# A helical minibinder against an Auriculariales DUF952 protein

The target, a DUF952-domain-containing protein from Auriculariales (possibly one domain of it): MADTAAQSPRFVYKLLSSAPPEPLQSSKPLVTALDEQDGFMHLSTALQVPKTLARFYSKDEFIWIVKIPFTGAFLEASKWDASSTGELFPHLYGDVAVDQEKDGWSIRKVKRAADEDWFKALDGASWLEF

The starting binder, 87 residues long: SSELERAFEEYLEIFREFAREAIKKAKKGSSAILSYYRFFERNFASQFERIKNSGLSEEEKLKRLERIYRARLPEFLAFILELLKKQ

This is the structural model for those sequences.
């Protein structure tokens, strides 16, 4: 398995350009068109969130970040896959049932100024925990 | 232990020096590089604290910290370069 992940994160994050429905009852509403194309859900660790935003959400002024405890069925359905640069990213294979409140999932809308880099917009975001 | 904390500070200084050099080379992106470094530093420190507070032996703590450093360094450098190229 992903023994090449240097330290297992306590949380992983899904980045969305539109608000997901709440309360979440499964991971399925979080699936993007890219996820469907690739056959797995793209996720980020806390360290990867600002990088992914800078790379793929450079024109978005706000996004929704779903904070997901990386445990249980979600963890068991996840794999660490290398990107083209060799960096490992968490990917969820299949769908997972969710009880948003009981499972401790949370969703935040984050807004930035149009030309503000995402790293500055997330400066001091202590809720982005590894 | 003081050895573990010294190792952490030495690793962190390596990241800090790379960030400092990148900021010197940046034309428009120095703010992004600085913000990324601050975010990275906080998360690297958090990973260190989990190791420090674990029940592992001191030898194993040092090995785990080195493993994290070795994983994070190429990731950090690759993204710093990416930020510089977007100048």
């Amino acid at each position: 398995m992903a023994d090449t992940a240097a330290q297992s994160p306590r949380f992983v994050y899904k980045l969305l350009s539109s608000a997901p429905p709440e309360p979440l009852q499964s991971s399925k509403p979080l699936v993007t068109a890219l996820d469907e194309q690739d056959g797995f859900m793209h996720l980020s660790t806390a360290l990867q969130v600002p990088k992914t935003l800078a790379r793929f959400y450079s024109k978005d002024e706000f996004i929704w970040i779903v904070k997901i405890p990386f445990t249980g069925a979600f963890l068991e359905a996840s794999k660490w896959d290398a990107s083209s640069t060799g960096e490992l990213f968490p990917h969820l294979y299949g769908d997972v049932a969710v009880d948003q409140e009981k499972d401790g999932w949370s969703i935040r809308k984050v807004k930035r100024a149009a030309d503000e880099d995402w790293f500055k917009a997330l400066d001091g975001a202590s809720w982005l925990e590894f | 232990s003081s050895e573990l904390e010294r190792a952490f500070e030495e690793y962190l200084e390596i990241f800090r020096e790379f960030a400092r050099e990148a900021i010197k080379k940046a034309k428009k992106g120095s703010s992004a590089i600085l913000s990324y470094y601050r975010f990275f530093e906080r998360n690297f420190a958090s990973q260190f604290e989990r190791i420090k507070n674990s029940g592992l032996s001191e030898e194993e703590k040092l090995k785990r910290l080195e493993r994290i450093y070795r994983a994070r360094l190429p990731e950090f450098l690759a993204f710093i370069l990416e930020l510089l190229k977007k100048q």

The binder presents its second and third helices to the target. There, Leu47, Pro50, Phe119, Leu128 and Phe130 offer hydrophobic surface, bordered by basic Lys51 and Arg55, acidic Asp117 and Asp123, and an N-terminal loop around Gln7. All structures here are models, and every outcome comes from predicted interface scores, not affinity measurements. Each trial mutates the baseline, the best design so far.

## Helix 2 and the hydrophobic patch

Trial 1 changes serine 35 to glutamate, phenylalanine 39 to tyrosine, arginine 72 to isoleucine and glutamate 82 to alanine. Computed binding goes down sharply. Tyr39 gains a hydrogen bond to the backbone of target Ala46, but Glu35 sits near the target's like-charged Asp117, Ala82 cannot keep the salt bridge to target Arg55, and the pose shifts. Any of these could contribute.

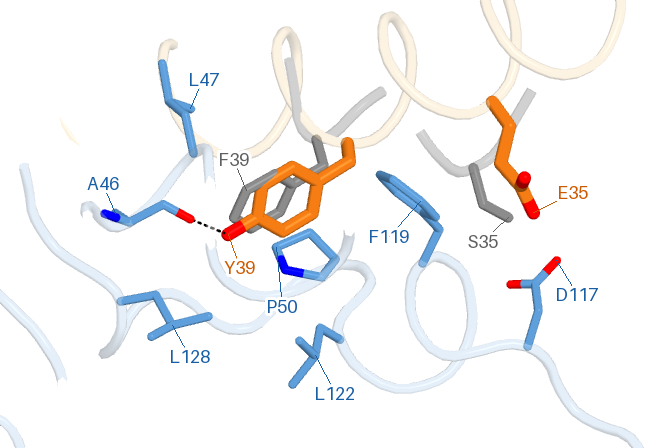
Phenylalanine 39 to tyrosine and serine 35 to glutamate near target Ala46, Leu47, Asp117 and Phe119, with old side chains gray, new ones orange and target residues blue. Each close-up shows one of several predicted models, with close polar atoms joined by dashes; a bond that most other predictions lack is treated as absent in the text.

Trial 2 takes phenylalanine 8 to lysine, phenylalanine 39 to leucine, glutamine 47 to glutamate and arginine 64 to lysine. The calculation favors it, and all four enter the baseline. Leu39 gives up target Ala46 but still rests on Leu47, Pro50 and Leu128. Glu47 hydrogen-bonds to target Gln7, which Lys64 only grazes, while Lys8 has no stable contact. Binder Ser35 gains a hydrogen bond to target Asp123. Perhaps the smaller leucine lets the helix settle, but no mutation is isolated.

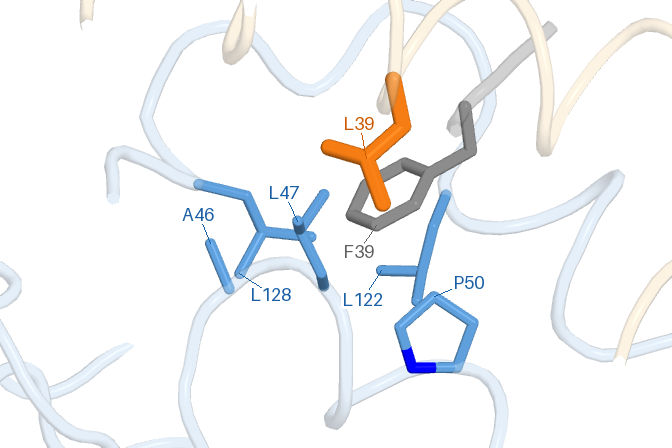
Phenylalanine 39 to leucine beside target Leu47, Pro50 and Leu128.

Trial 3 combines alanine 32 to valine, glutamate 47 to arginine, glutamate 75 to serine and glutamate 82 to proline. It scores far below the baseline. Arg47 leaves target Phe130, and binder Asn43 loses its hydrogen bonds to the target backbone. Pro82 forfeits the bridge to target Arg55 and may distort helix 3. Removing Glu75 from beside the target's acidic Glu87 does not rescue the set.

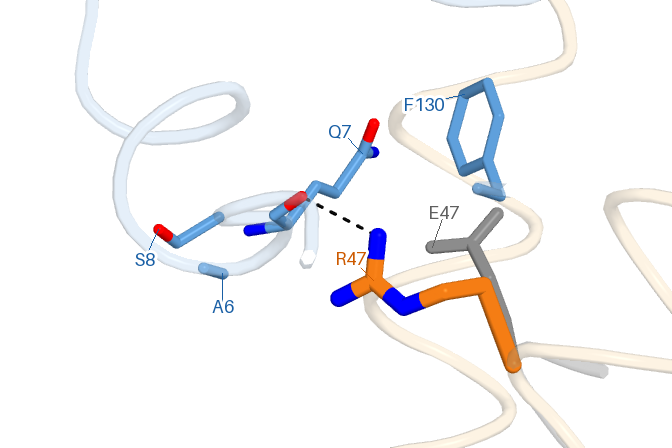
Glutamate 47 to arginine near target Gln7 and Phe130.

In trial 4, leucine 39 goes to methionine, glutamate 47 to methionine and arginine 50 to glutamine. Together they are predicted to diminish binding greatly. Met39 keeps leucine's partners, but Met47 drops the hydrogen bond to target Gln7, and Gln50 no longer lies against target Gln7 and Arg10. Binder Ser35 also releases target Asp123. These losses may outweigh relief of the repulsion between binder Arg50 and target Arg10.

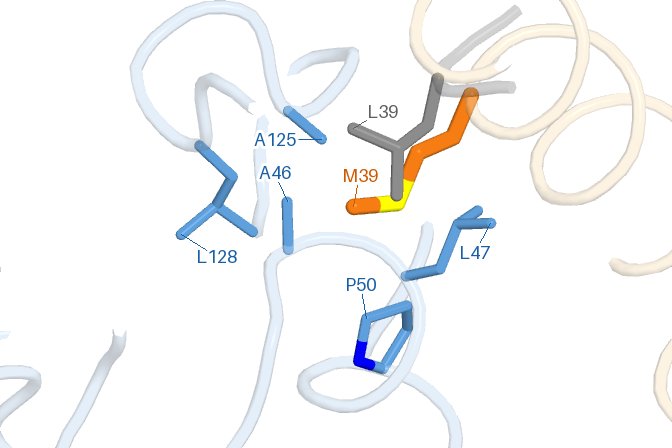
Leucine 39 to methionine beside target Leu47, Pro50 and Leu128.

## The surfaces around target Phe119 and Phe130

Trial 5 changes serine 35 to arginine, arginine 67 to glutamate, glutamate 75 to arginine and phenylalanine 79 to asparagine. The calculation strongly disfavors it and finds no reliable binding mode. Arginines at 35 and 75 might seem to suit target Asp123 and Glu87, but without a trustworthy pose the contacts cannot explain the result.

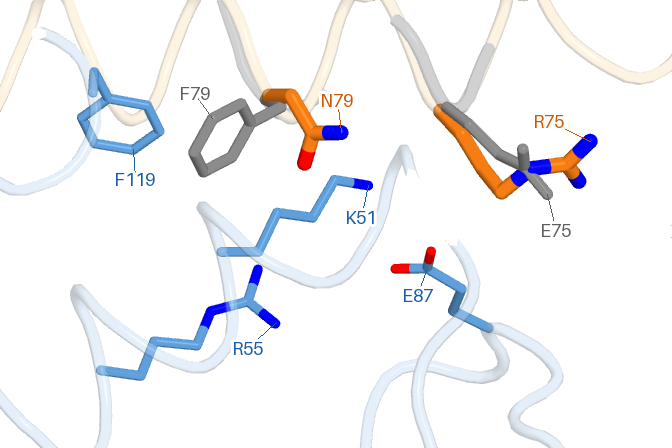
Glutamate 75 to arginine and phenylalanine 79 to asparagine, laid onto the baseline pose near target Lys51, Glu87 and Phe119.

Trial 6 brings alanine 32 to isoleucine, asparagine 43 to glutamate and arginine 72 to tyrosine. Computed binding falls steeply, and the binder's placement is again uncertain. In the baseline, Asn43 hydrogen-bonds to the backbone of target Leu128 and Phe130. Glutamate is longer and lacks a side-chain donor, making it one plausible cause among three.

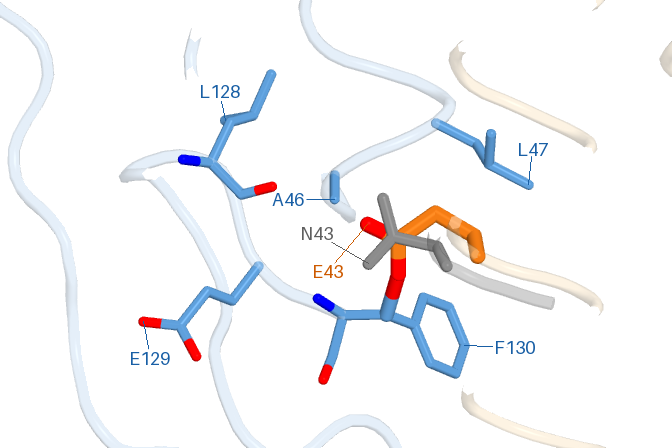
Asparagine 43 to glutamate near target Leu47, Leu128 and Phe130.

Trial 7 takes glutamate 47 to glutamine, phenylalanine 79 to glutamate and glutamate 82 to aspartate. It scores about level with the baseline, which stays. Gln47 still engages target Gln7 and Phe130. Glu79 keeps the ring's partners, target Lys51 and Phe119, and adds a salt bridge to the lysine, while the shorter Asp82 loses target Arg55. One bridge may offset the other.

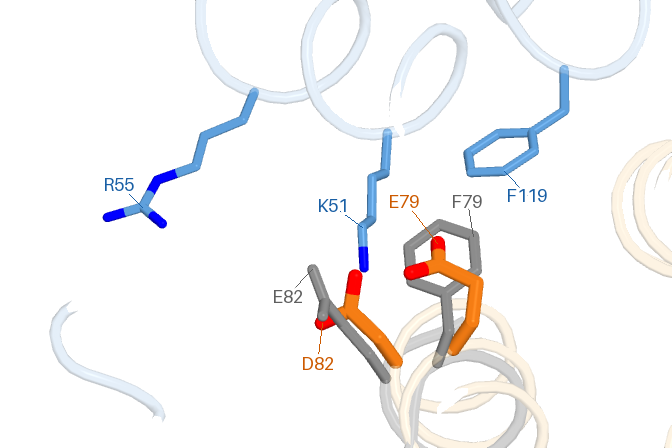
Phenylalanine 79 to glutamate and glutamate 82 to aspartate near target Lys51, Arg55 and Phe119.

Trial 8 is alanine 32 to valine alone, and computed binding goes down. Both side chains touch target Phe119, but binder Leu83 now loses that ring and binder Ser46 loses its hydrogen bond to target Arg10. A branched side chain here probably crowds the interface.

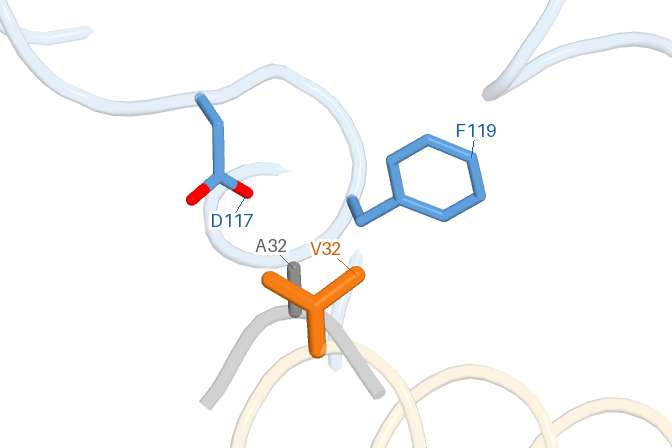
Alanine 32 to valine beside target Asp117 and Phe119.

Trial 9 changes leucine 39 to aspartate, arginine 42 to histidine and phenylalanine 79 to tyrosine. It scores far below the baseline, with no dependable pose. Aspartate would put a charge against target Leu47, Pro50 and Leu128, and histidine may be too short for arginine's hydrogen bonds to the target backbone.

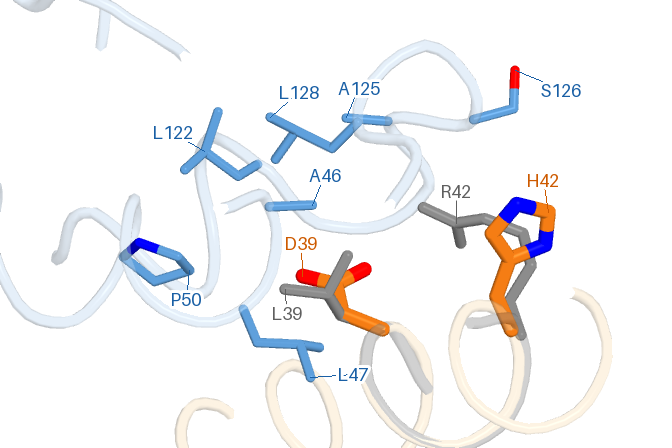
Leucine 39 to aspartate and arginine 42 to histidine, laid onto the baseline pose near target Leu47, Pro50, Ala125 and Leu128.

## The target's terminal loops

Trial 10 combines glutamate 47 to lysine, alanine 71 to lysine and leucine 83 to isoleucine. Computed binding is essentially unchanged, so none is kept. Lys47 hydrogen-bonds to the backbone of target Gln7, while Lys71 and Ile83 find no lasting partner. Binder Asn43 loses its backbone bonds, but new packing by binder Tyr36 and Leu39 may compensate.

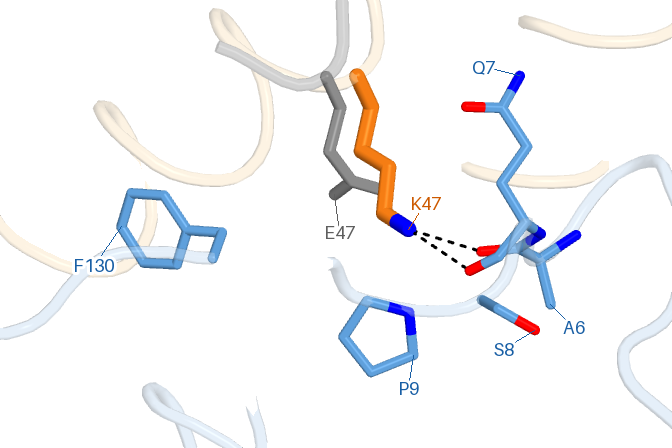
Glutamate 47 to lysine near target Gln7 and Phe130.

Trial 11, arginine 42 to methionine, is disfavored by the calculation. Methionine still lies against target Ser126 but cannot reproduce the hydrogen bonds to the backbone of Ala125 and Leu128. This loop appears to want hydrogen-bond donors as well as a long side chain.

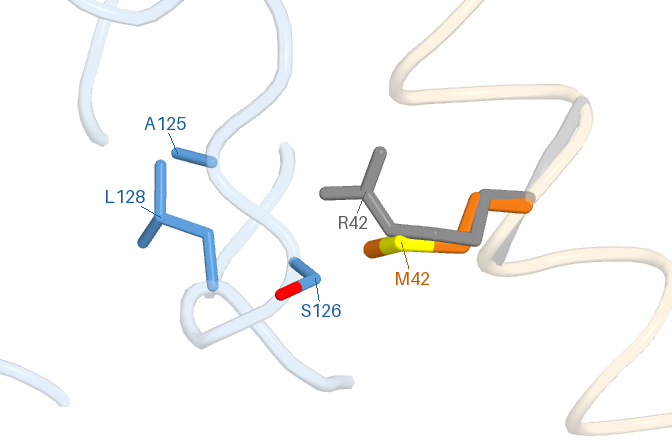
Arginine 42 to methionine beside target Ala125, Ser126 and Leu128.

Trial 12, arginine 72 to valine, is predicted to diminish binding. Valine keeps target Phe130 and adds Leu47, yet binder Arg42 loses its bond to target Leu128, and binder Ser46 its bond to target Arg10. Other contacts form, so the cause is unclear, though arginine's length or charge may matter.

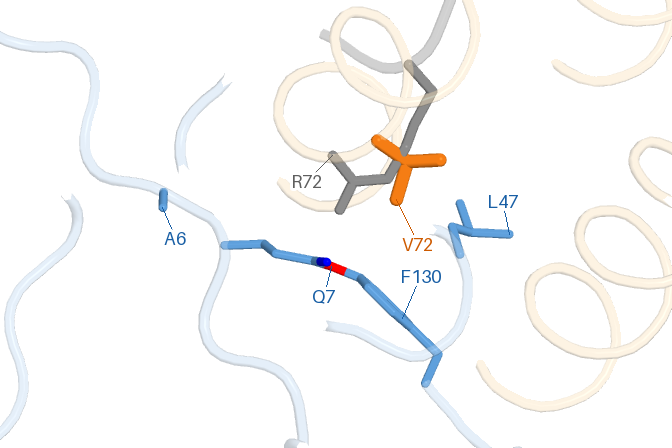
Arginine 72 to valine near target Gln7, Leu47 and Phe130.

Trial 13 takes asparagine 43 to aspartate, glutamate 47 to lysine, isoleucine 68 to lysine and glutamate 82 to aspartate. Computed binding drops heavily. Asp43 still touches target Phe130 but loses both backbone hydrogen bonds, Lys47 and Asp82 disengage, and Lys68 stays against target Gln7. Since Lys47 and Asp82 each appeared in a neutral trial, suspicion falls on positions 43 and 68, or on the combination.

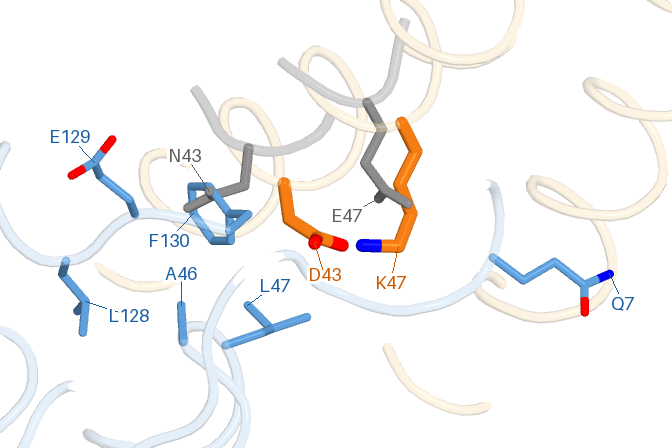
Asparagine 43 to aspartate and glutamate 47 to lysine near target Gln7, Leu128 and Phe130.

## The start of helix 2 and the face of helix 3

Trial 14 changes serine 35 to aspartate, arginine 38 to glutamine, leucine 39 to isoleucine and glutamate 82 to glutamine. It is strongly disfavored by the calculation, which cannot place the binder with confidence. The glutamines remove the charges that bridged to target Asp123 and Arg55, and Asp35 would face Asp123, so poorer charge pairing is a reasonable guess.

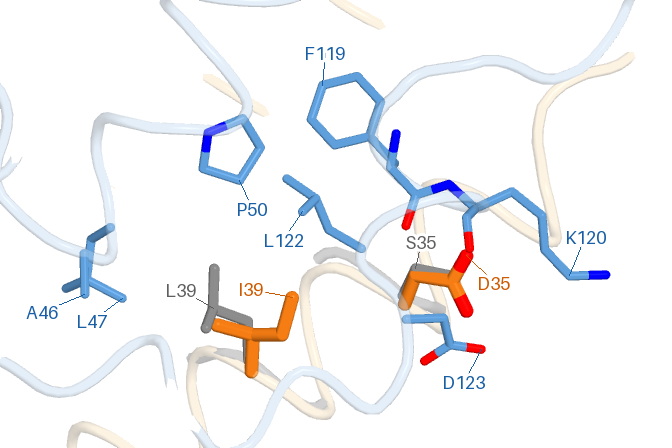
Leucine 39 to isoleucine and serine 35 to aspartate, laid onto the baseline pose near target Leu47, Pro50, Phe119 and Asp123.

Trial 15, serine 30 to glycine, is predicted to boost binding and becomes the baseline. Neither residue has a stable target contact, so the effect is presumably indirect, perhaps through backbone freedom at the start of helix 2. Binder Tyr36 gains a hydrogen bond to the backbone of target Leu47 and joins binder Phe79 against target Pro50, although other contacts lapse, including binder Arg38's bridge to target Asp123.

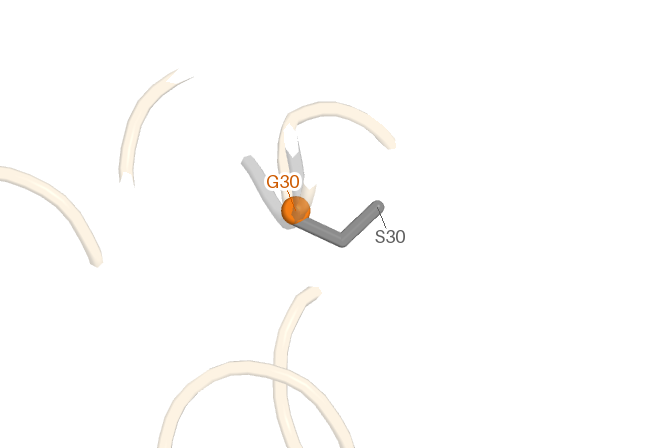
Serine 30 to glycine, with no target residue close enough to draw.

Trial 16, tyrosine 36 to arginine, scores below this baseline. Arginine keeps the hydrogen bond to target Leu47 but leaves Pro50 and brings positive charge near Lys51. The pose shifts, possibly in response to that repulsion.

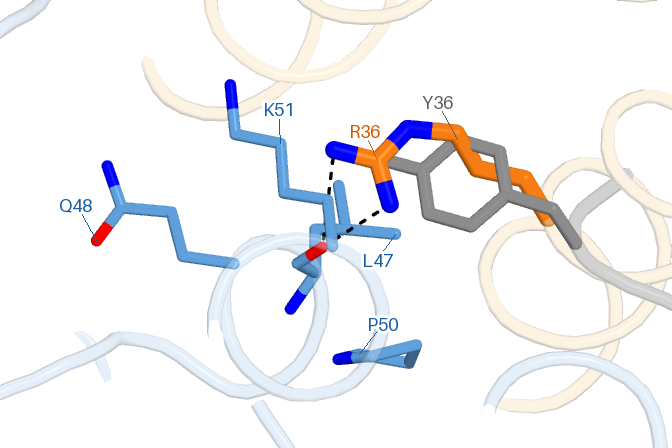
Tyrosine 36 to arginine beside target Leu47, Pro50 and Lys51.

Trial 17 is alanine 71 to leucine, and computed binding goes down. Alanine only brushes target Ala6, whereas leucine rests against Ala5, and binder Arg38 regains its salt bridge. The contacts do not explain the decline.

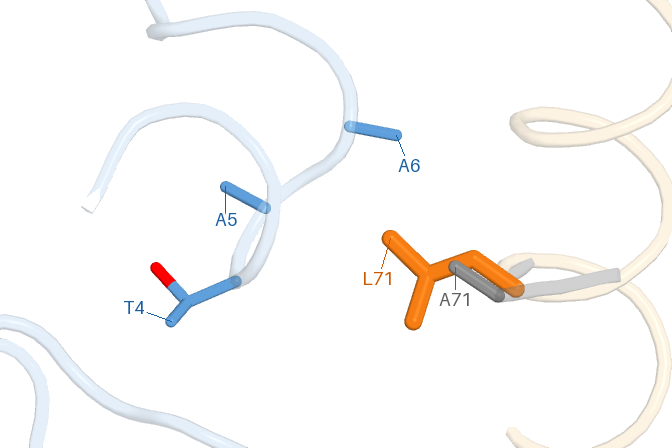
Alanine 71 to leucine near target Thr4, Ala5 and Ala6.

Trial 18 combines alanine 32 to serine, phenylalanine 79 to threonine and leucine 83 to isoleucine. Computed binding goes up, and all three are kept. Ser32 trades nonpolar contacts for a hydrogen bond to target Asp117. Thr79 leaves target Pro50 but hydrogen-bonds to Lys51 and still touches Phe119, as Ile83 does. Binder Tyr36 also reaches that ring, and binder Arg38 bridges to target Asp123. Small polar groups seem to suit this charged rim, though the credit cannot be divided.

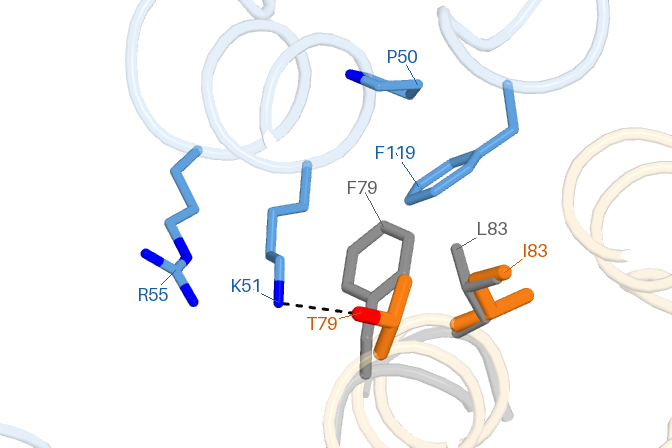
Phenylalanine 79 to threonine and leucine 83 to isoleucine near target Pro50, Lys51 and Phe119.

## What the target asks of a binder

The best design carries the mutations of trials 2, 15 and 18. It scores far above the start, with a confidently predicted interface.

Its sequence: SSELERAKEEYLEIFREFAREAIKKAKKGGSSILSYYRLFERNFASEFERIKNSGLSEEEKLKKLERIYRARLPEFLATILEILKKQ

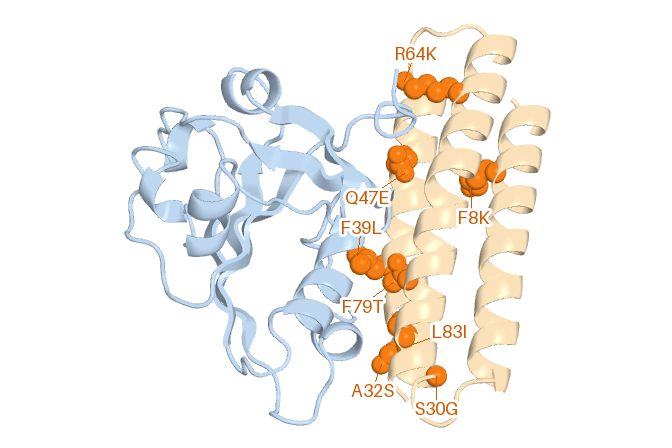
The final complex, with the target pale blue, the binder pale orange and side chains that differ from the start as orange spheres.

The predictions favor a hydrophobic center, with binder Leu39 on target Pro50 and Leu128, binder Phe40 on target Leu47, and binder Tyr36 and Ile83 on target Phe119. Along the target's C-terminal loop they favor side chains that can donate hydrogen bonds to backbone, namely Arg42 and Asn43, with Arg72 alongside. Single mutations support tyrosine at 36, arginine at 42 and 72, and glycine at 30. The case for Leu39 and Asn43 rests on combined changes.

At the rim, the favored design matches the target's charges with polar partners: binder Ser32 for Asp117, binder Ser35 and Arg38 for Asp123, binder Thr79 for Lys51, and binder Glu82 for Arg55. Position 47 appears more tolerant, with glutamate, glutamine and lysine all able to engage target Gln7.

The calculation argues against valine at 32, leucine at 71, positive charge at 36, and nonpolar replacements for the arginines at 42 and 72. Acids at 35, 39 and 43 also look best avoided, though they appear only alongside other mutations.